Side-chain substitutions in a minibinder against a Streptomyces histidine phosphatase family protein

The target, a histidine phosphatase family protein from Streptomyces or possibly one domain of it, had the sequence: MVIRHGEKPTSGQSGMDDSGRPDSKSLTARGWERAHALPKLFSPPRAGLARPETVFAAADQGPNAGAHRMRQTVTPLAKDLGLTVDTDFAEGSERRLAQAALTAPGPVLICWEHSRIPAIVAGLGAADTPGTPATWPDRFDLVWVFRRRSGSWSFTQVDQHLLPGDR

The starting design, an 89-residue minibinder, had the sequence: NSAAEADLNVDQDELFKKFFELLDYIGKKSPAARKQLDKDPELRIKFLVEFYRVLRRHGLLNKEMTEEDKEAVYKEAFEFLKKEIKKLQ

Computed backbone of the complex, before any changes:
């Protein structure tokens, strides 16, 4: 399962970091509301979803680190599930991330930067799966579900329906 | 305006100004509650989210608050904070 990070501030504005201070690389109030609501999707899982046993988020520390929003989005969920968020892979390392996800205890949840999600799908060997969009839409309220059965992939898109204004 | 539309167009800098005013209100009403907020970032984030939800319920996202609005909003937010602090004890 793949999700985009929660809502980010518009250019020139701030979100709030994990220390409760303004930060432009962090989630907005709506983004934190989404992060706090994610357990409703996965604990117990909604139809079409599964309870994650492994959670990845793009690295926000070290070389090639991006924004904090990916880790922030899944941190409340991971805590609810008794899991640690795996941040070993940064944006640009999607192929290596995908290989780790294929061998990780399943089901797997990945929170990523939306423009790089197609690279994850390619790394899974799932790029040609029927019904898979070429790019992630400009939305924060989706889940992409890839299932492997007998060497074949299937795809479904699930709407989160967590917050007012979700589609 | 709809609640969904207001959610999508929130000015984050104005939201934080309102939140800091709320924190000042809390400090005057209960210095102990303010001290708890200052030392617990996770509680502070939960409080921001609830404040955002209170503003949404009152239709006040992206609007100036009257003194009547502030009284209602601050009272509601402070009741949430008191409940959360009790959970930590």
């Amino acid at each position: 399962m793949v999700i985009r990070h929660g809502e980010k501030p518009t250019s020139g504005q701030s979100g709030m970091d994990d220390s409760g201070r303004p930060d432009s690389k962090s989630l907005t109030a709506r983004g934190w509301e989404r992060a706090h609501a994610l357990p409703k999707l996965f604990s117990p899982p909604r139809a079409g979803l599964a309870r994650p046993e492994t959670v990845f988020a793009a690295a926000d520390q070290g070389p090639n680190a991006g924004a904090h929003r990916m880790r922030q989005t899944v941190t409340p969920l991971a805590k609810d599930l008794g899991l640690t968020v795996d941040t070993d892979f940064a944006e640009g390392s999607e192929r290596r991330l995908a290989q780790a996800a294929l061998t990780a205890p399943g089901p797997v949840l990945i929170c990523w930067e939306h423009s790089r999600i197609p690279a994850i799908v390619a790394g899974l060997g799932a790029a040609d799966t029927p019904g898979t969009p070429a790019t992630w839409p400009d939305r924060f309220d989706l889940v992409w579900v890839f299932r492997r059965r007998s060497g074949s992939w299937s795809f479904t898109q699930v709407d989160q329906h967590l917050l007012p204004g979700d589609r | 305006n709809s609640a969904a539309e207001a959610d999508l167009n929130v000015d984050q800098d104005e939201l934080f100004k309102k939140f800091f005013e709320l924190l000042d209100y809390i400090g005057k009403k209960s210095p102990a509650a303010r001290k708890q907020l200052d030392k617990d970032p996770e509680l502070r984030i939960k409080f921001l989210v609830e404040f955002y939800r209170v503003l949404r319920r009152h239709g006040l996202l992206n609007k100036e608050m009257t003194e009547e609005d502030k009284e209602a909003v601050y009272k509601e937010a402070f009741e949430f904070l008191k409940k959360e602090i009790k959970k930590l004890q």

The site comprised a helical stretch of the target bearing Ala29, Arg30, Trp32 and Glu33, and a run of loops and short strands from Gln13 to Pro22. The binder laid its fourth helix across the helical stretch and its second helix against the loops and strands. All structures and binding effects described here were predicted by computation, and none was measured. Each trial altered the best design so far, called the template, and was judged against it.

Trial 1 made the substitution L48Y in the binder's fourth helix, where leucine lay against target Met16 and Ala29. The predicted binding verdict was favorable, and the variant became the template. Tyrosine kept both partners, and its larger ring probably covered this nonpolar patch more fully. Elsewhere, binder Ala4 met target Gly165 and binder Asp13 met target Gln13, while binder Tyr52 drew away from target Glu33.

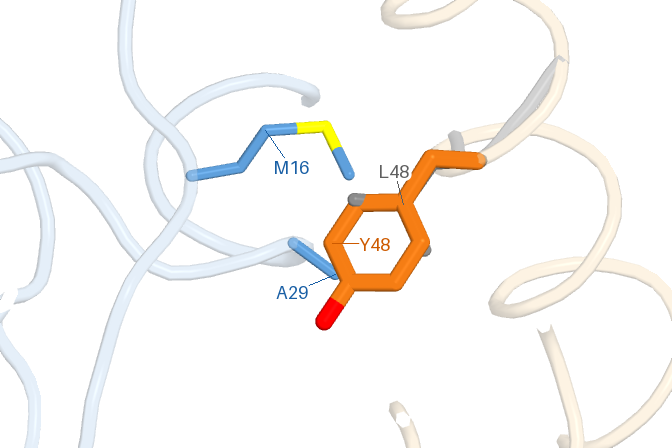
L48Y beside target Met16 and Ala29, with the old side chain in gray, the new one in orange and target residues in blue. Only one of the repeated predictions is pictured each time, with dashes for its possible hydrogen bonds; a bond that most other predictions lack is treated as absent in the text.

Trial 2 introduced A4E in the first helix, where alanine rested on target Gly165. Carrying A4E, the binder was essentially unchanged in predicted binding, and the template was kept. Glutamate only grazed that glycine and apparently found no partner for its charge.

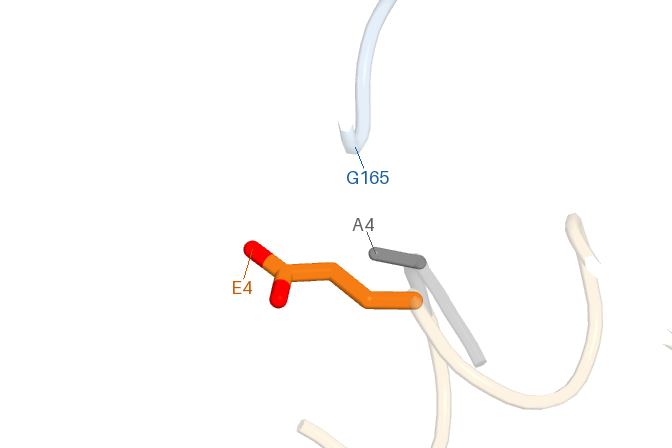
A4E beside target Gly165.

Trial 3 tested Y52D, replacing a fourth-helix tyrosine that lay across target Ala29 and Arg30. Computed binding worsened greatly. Aspartate still touched Ala29, but lost Arg30 and sat near the like charge of target Glu33. Binder Arg56 also lost its salt bridge to that glutamate and its contact with target Pro164. Repulsion probably compounded the loss of the ring.

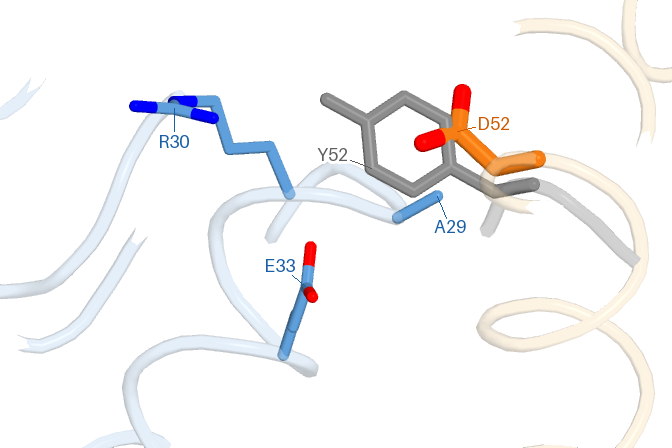
Y52D with target Ala29, Arg30 and Glu33.

Trial 4 combined R44M and Y52F. Binder Arg44, also in the fourth helix, had hydrogen-bonded to the backbone of target Ser19 and touched Gly20, close to target Arg21; binder Tyr52 had covered target Ala29 and Arg30. The takeaway was that predicted binding deteriorated, so the pair was dropped. Phenylalanine preserved the tyrosine's contacts, whereas methionine merely brushed Gly20. The missing hydrogen bond was a plausible cause, although neither substitution was tested alone.

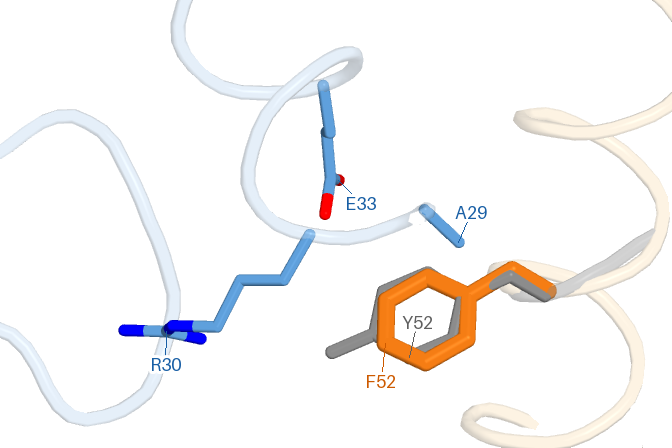
Y52F with target Ala29, Arg30 and Glu33.

Trial 5 made R56K at a fourth-helix arginine that paired with target Glu33 and leaned on target Pro164, near the like charge of target Arg30. The computed verdict was strongly unfavorable. Lysine kept the salt bridge and stayed near Arg30, but no longer reached Pro164, and binder Ala4 parted from target Gly165. Charge alone seemed insufficient: the reach and flat guanidinium group of arginine probably mattered too.

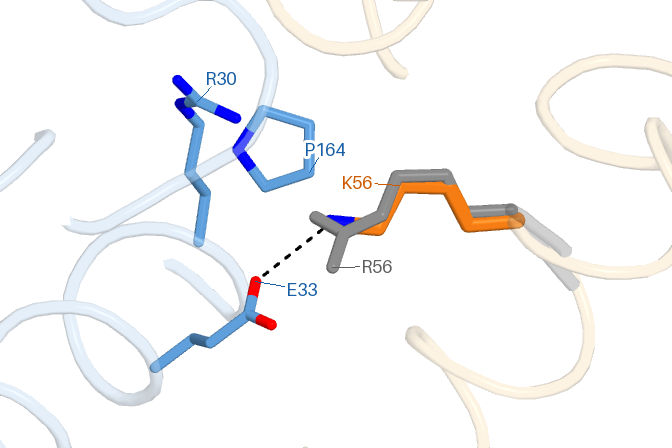
R56K with target Arg30, Glu33 and Pro164.

Trial 6 introduced R53Y one turn back along the helix, where arginine both lay against target Glu33 and formed a salt bridge with it. Relative to the template, this binder was predicted to be severely impaired. It could not be placed reliably on the target, so the cost of losing the charge pair could only be inferred.

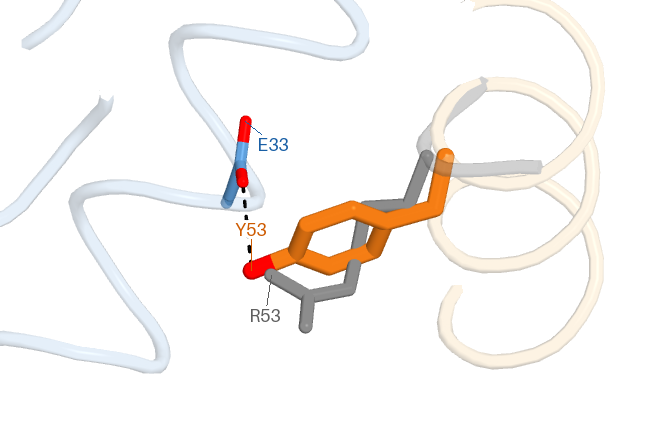
R53Y with target Glu33.

Trial 7 tested Q12F in the second helix, where glutamine touched target Gln13 and Thr28 and made a backbone hydrogen bond to the former. Modelled binding worsened. Phenylalanine retained that bond and the Thr28 contact but no longer nestled against Gln13, and binder Arg44 lost touch with target Gly20. A bulky ring may have suited these polar loop residues less well than an amide.

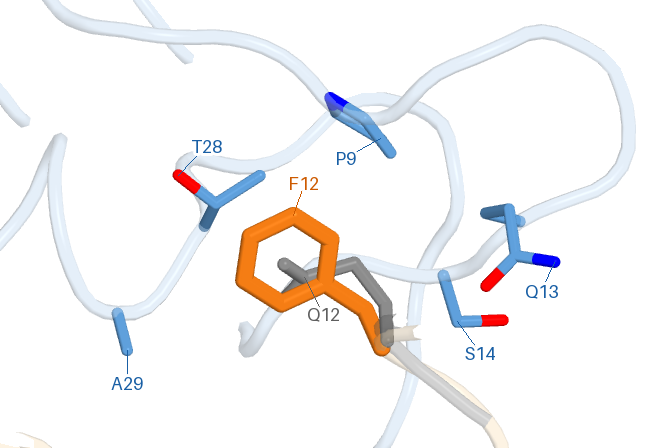
Q12F among target Gln13, Ser14 and Thr28.

Trial 8 made Y52R, again removing the ring that covered target Ala29 and Arg30. In the prediction, binding deteriorated sharply. No dependable model of the complex emerged, but a flexible, positive side chain would plausibly be a poor replacement for a ring beside the target's own arginine.

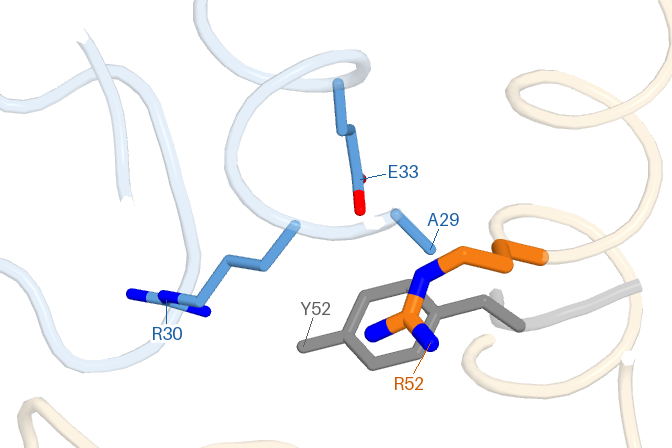
Y52R with target Ala29, Arg30 and Glu33.

Trial 9 paired D11L with Y52N. Binder Asp11, in a loop, had hydrogen-bonded to target Gln13, while the tyrosine had rested on target Ala29 and Arg30. For this pair the predicted verdict was strongly unfavorable. Leucine found no lasting partner, and asparagine reached only Ala29. Binder Asp7 also lost its salt bridge to target Arg30, and binder Gln12 its backbone bond to target Gln13. The result fitted a need for a ring at position 52, though D11L may have shared the blame.

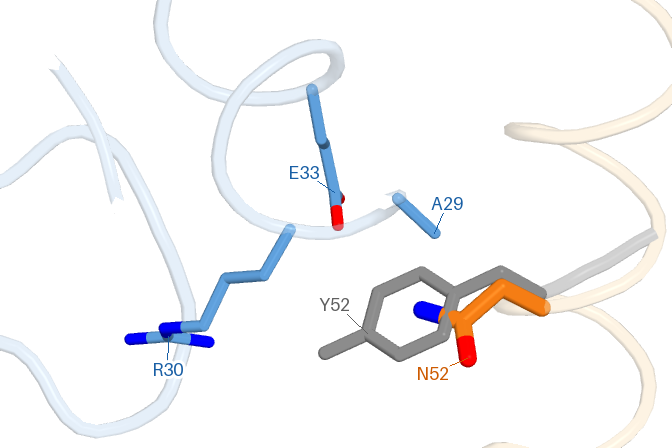
Y52N with target Ala29, Arg30 and Glu33.

Trial 10 applied E42I and R44K to the template, which still differed from the start only by L48Y. Binder Glu42 had formed a salt bridge with target Lys79, and binder Arg44 had bonded to the backbone of target Ser19, beside Gly20 and Arg21. Carrying both substitutions, the binder was improved in predicted binding and became the template. Isoleucine scarcely reached Lys79, while the new lysine lay against Gly20 and hydrogen-bonded to its backbone. The salt bridge thus appeared dispensable, but this trial alone could not apportion the gain.

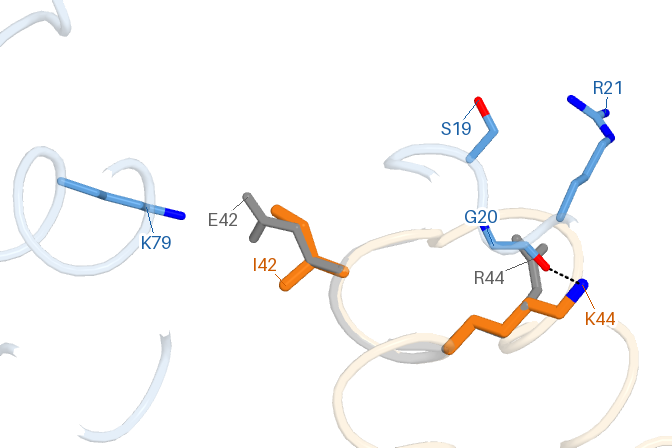
R44K and E42I with target Ser19, Gly20, Arg21 and Lys79.

Trial 11 made P41K near the start of the fourth helix, where proline touched target Ser19. Computed binding worsened. Lysine kept that contact, but binder Lys44 lost its bond to target Gly20, and binder Asp13 and Ile45 separated from target Gln13 and Met16, respectively. Proline often suits the first turn of a helix, and its rigidity may have helped position its neighbors.

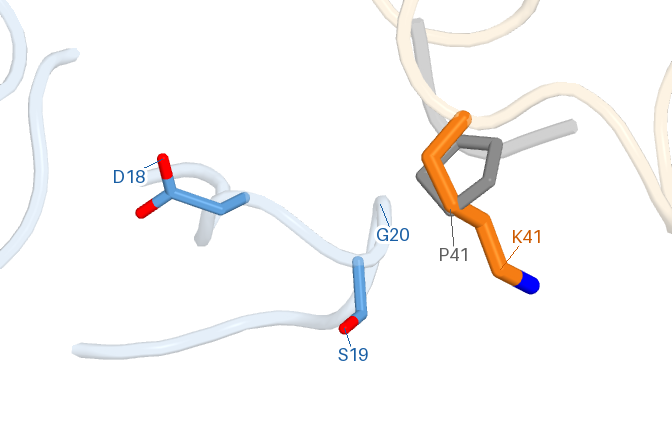
P41K with target Asp18, Ser19 and Gly20.

Trial 12 tested A4H, at an alanine that by then only skimmed target Gly165. The takeaway was that predicted binding held about steady, and alanine stayed. Histidine settled against target Pro164 and Gly165, suggesting that added contact from this position was worth little.

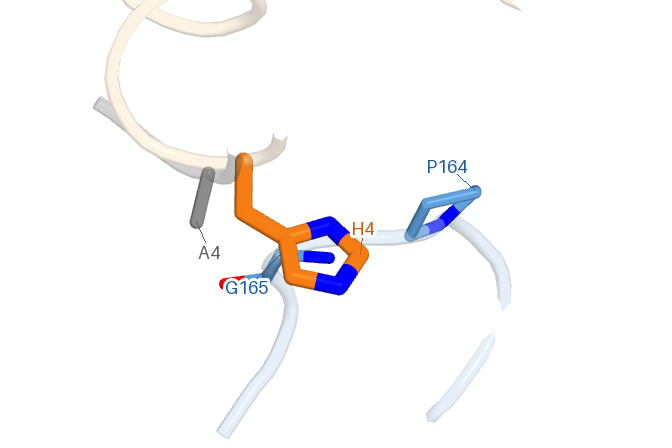
A4H beside target Pro164 and Gly165.

Trial 13 combined Q12N and F16L in the second helix. Binder Gln12 had engaged target Gln13 and Thr28, and binder Phe16 had spread over target Ser14, Gly15, Met16 and Pro22. The modelled verdict was neutral, and neither substitution was retained. Asparagine reproduced the glutamine's contacts, leucine touched only Ser14 and Pro22, and binder Asp13 gained a hydrogen bond to the backbone of target Ser14. Gains and losses may have cancelled.

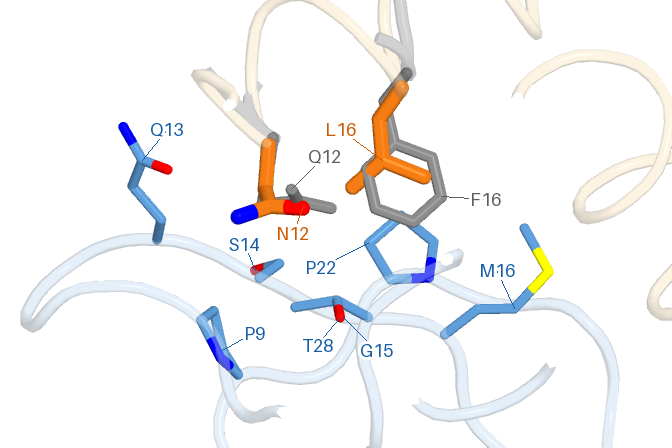
Q12N and F16L with target Gln13, Ser14, Gly15, Met16, Pro22 and Thr28.

Trial 14 joined A3E to the reversion Y48L. Binder Ala3 had no persistent target contact, whereas binder Tyr48 lay on target Met16 and Ala29. With these substitutions, the binder was impaired in predicted binding. Glutamate likewise found no partner and leucine kept the tyrosine's, but binder Phe16 lost target Pro22. Read alongside trial 1, the result pointed to the smaller side chain at position 48, without excluding an effect of A3E.

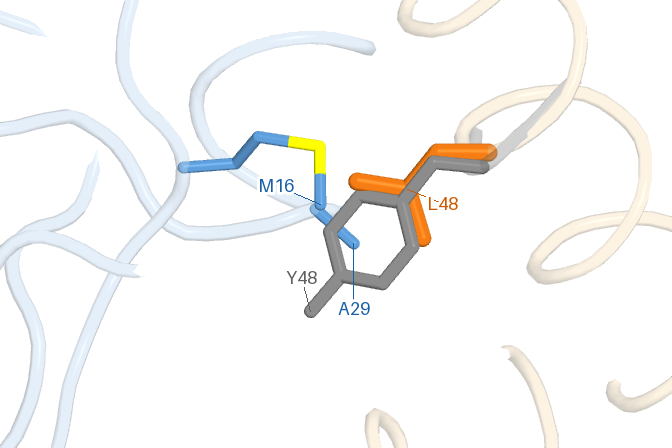
Y48L beside target Met16 and Ala29.

Trial 15 made the reversion K44R, where lysine touched target Gly20 and bonded to its backbone. Predicted binding worsened, so lysine remained. Arginine moved the hydrogen bond back to target Ser19, and binder Asp13 lost target Gln13. Because binder Ile42 was unchanged, this comparison isolated an advantage for lysine, whose shorter side chain perhaps fitted the target backbone better.

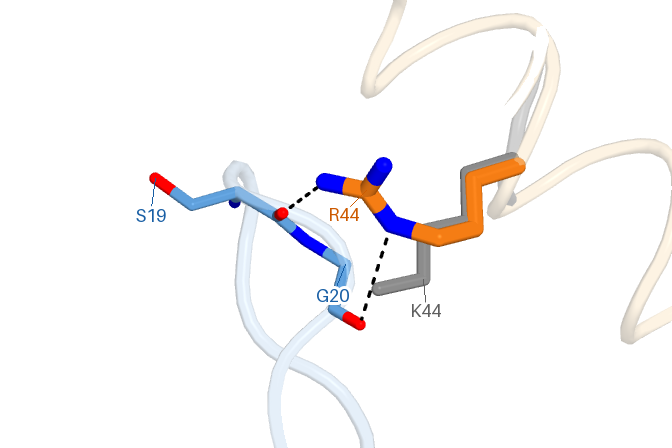
K44R with target Ser19 and Gly20.

Trial 16 combined D13R and V49G. Binder Asp13, in the second helix, had touched target Gln13, and binder Val49, in the fourth, had sat against target Trp32 and Glu33. Computed binding deteriorated greatly, and the binder had no trustworthy placement. Glycine removes nonpolar surface and tends to destabilize helices, but the charge reversal at position 13 could also have contributed.

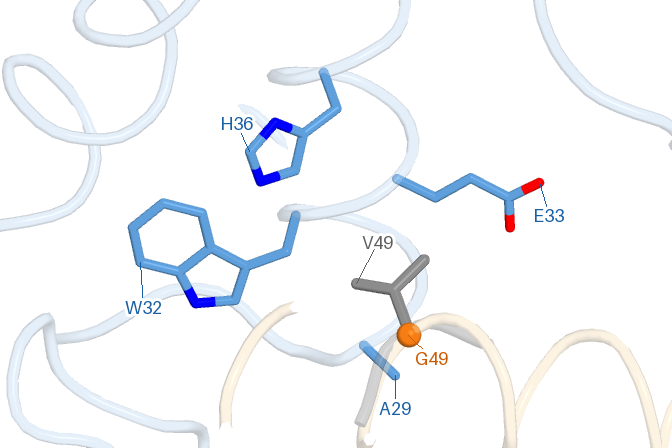
V49G with target Ala29, Trp32, Glu33 and His36.

Trial 17 paired F16N with Y52F. Binder Phe16 had covered target Ser14, Gly15, Met16 and Pro22, and binder Tyr52 had covered target Ala29 and Arg30. The predicted verdict was favorable, and both substitutions entered the template. Asparagine hydrogen-bonded to the backbone of Ser14 and Gly15 while still touching Met16, and binder Phe52 added target Glu33 to the tyrosine's contacts. Binder Asp13 also bonded to the backbone of target Ser14, and binder Phe20 replaced Phe19 against target Met16. In exchange, binder Gln12 and Pro41 lost their packing against target Gln13 and Ser19, respectively, and binder Asp7 approached the like charge of target Glu33. An amide may have suited the exposed target backbone better than a ring, but neither substitution could be credited alone.

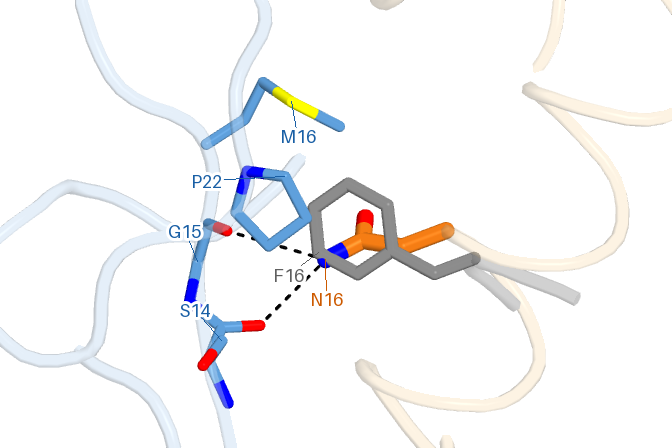
F16N with target Ser14, Gly15, Met16 and Pro22.

Trial 18 made I45R in the fourth helix, where isoleucine lay against target Asp18 and Trp32. Carrying arginine, the binder was predicted to bind less well, and the template stood. The new side chain touched Trp32 but lost Asp18, forming no salt bridge despite the opposite charge. A compact, branched side chain probably fitted this space better.

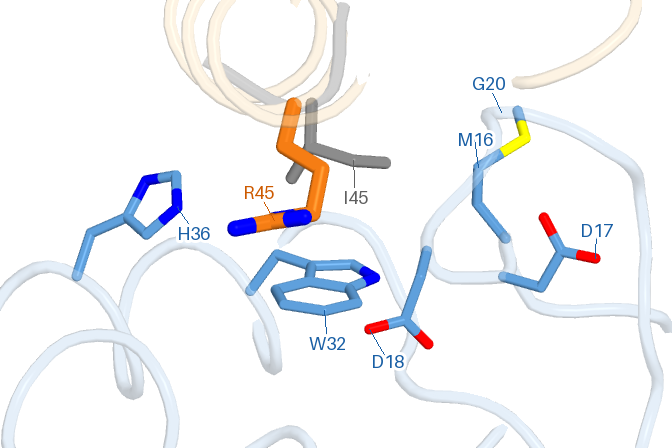
I45R among target Met16, Asp18, Trp32 and His36.

The best design overall was that of trial 17, which carried F16N, E42I, R44K, L48Y and Y52F. It had a confidently modelled interface and was predicted to bind far better than the start. Its sequence was: NSAAEADLNVDQDELNKKFFELLDYIGKKSPAARKQLDKDPILKIKFYVEFFRVLRRHGLLNKEMTEEDKEAVYKEAFEFLKKEIKKLQ

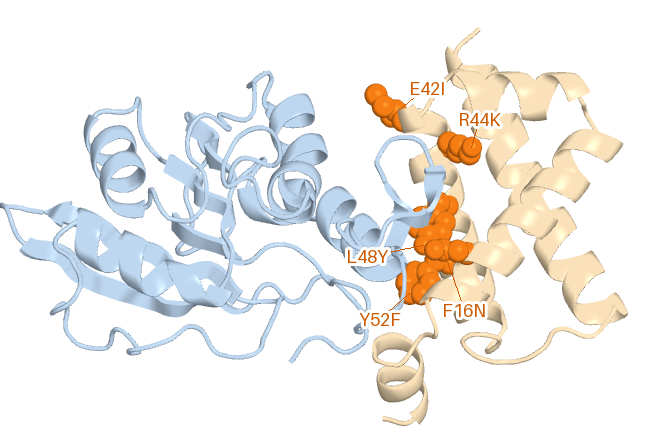
The whole final complex, with the target in pale blue, the binder in pale orange and the side chains that differ from the start as orange spheres.

Against this target, the predictions favored a fourth helix with a nonpolar face and positive residues at either end. That face consisted of binder Ile45 and Val49 against target Trp32, tyrosine in preference to leucine at position 48 over target Met16 and Ala29, and an aromatic ring at 52 over target Ala29 and Arg30. Arginine was preferred at binder positions 53 and 56, both paired with target Glu33, and lysine at 44, beside target Gly20. Along target Gln13 to Gly15, the favored design offered hydrogen bonds from binder Asp11, Gln12, Asp13 and Asn16, although the asparagine was tested only together with Phe52. Binder position 4 tolerated change without benefit. The predictions disfavored charged or small polar residues at 52, aromatic rings at 12 and 53, arginine at 45, and lysine at 41 or 56, and, less certainly, methionine at 44 and glycine at 49.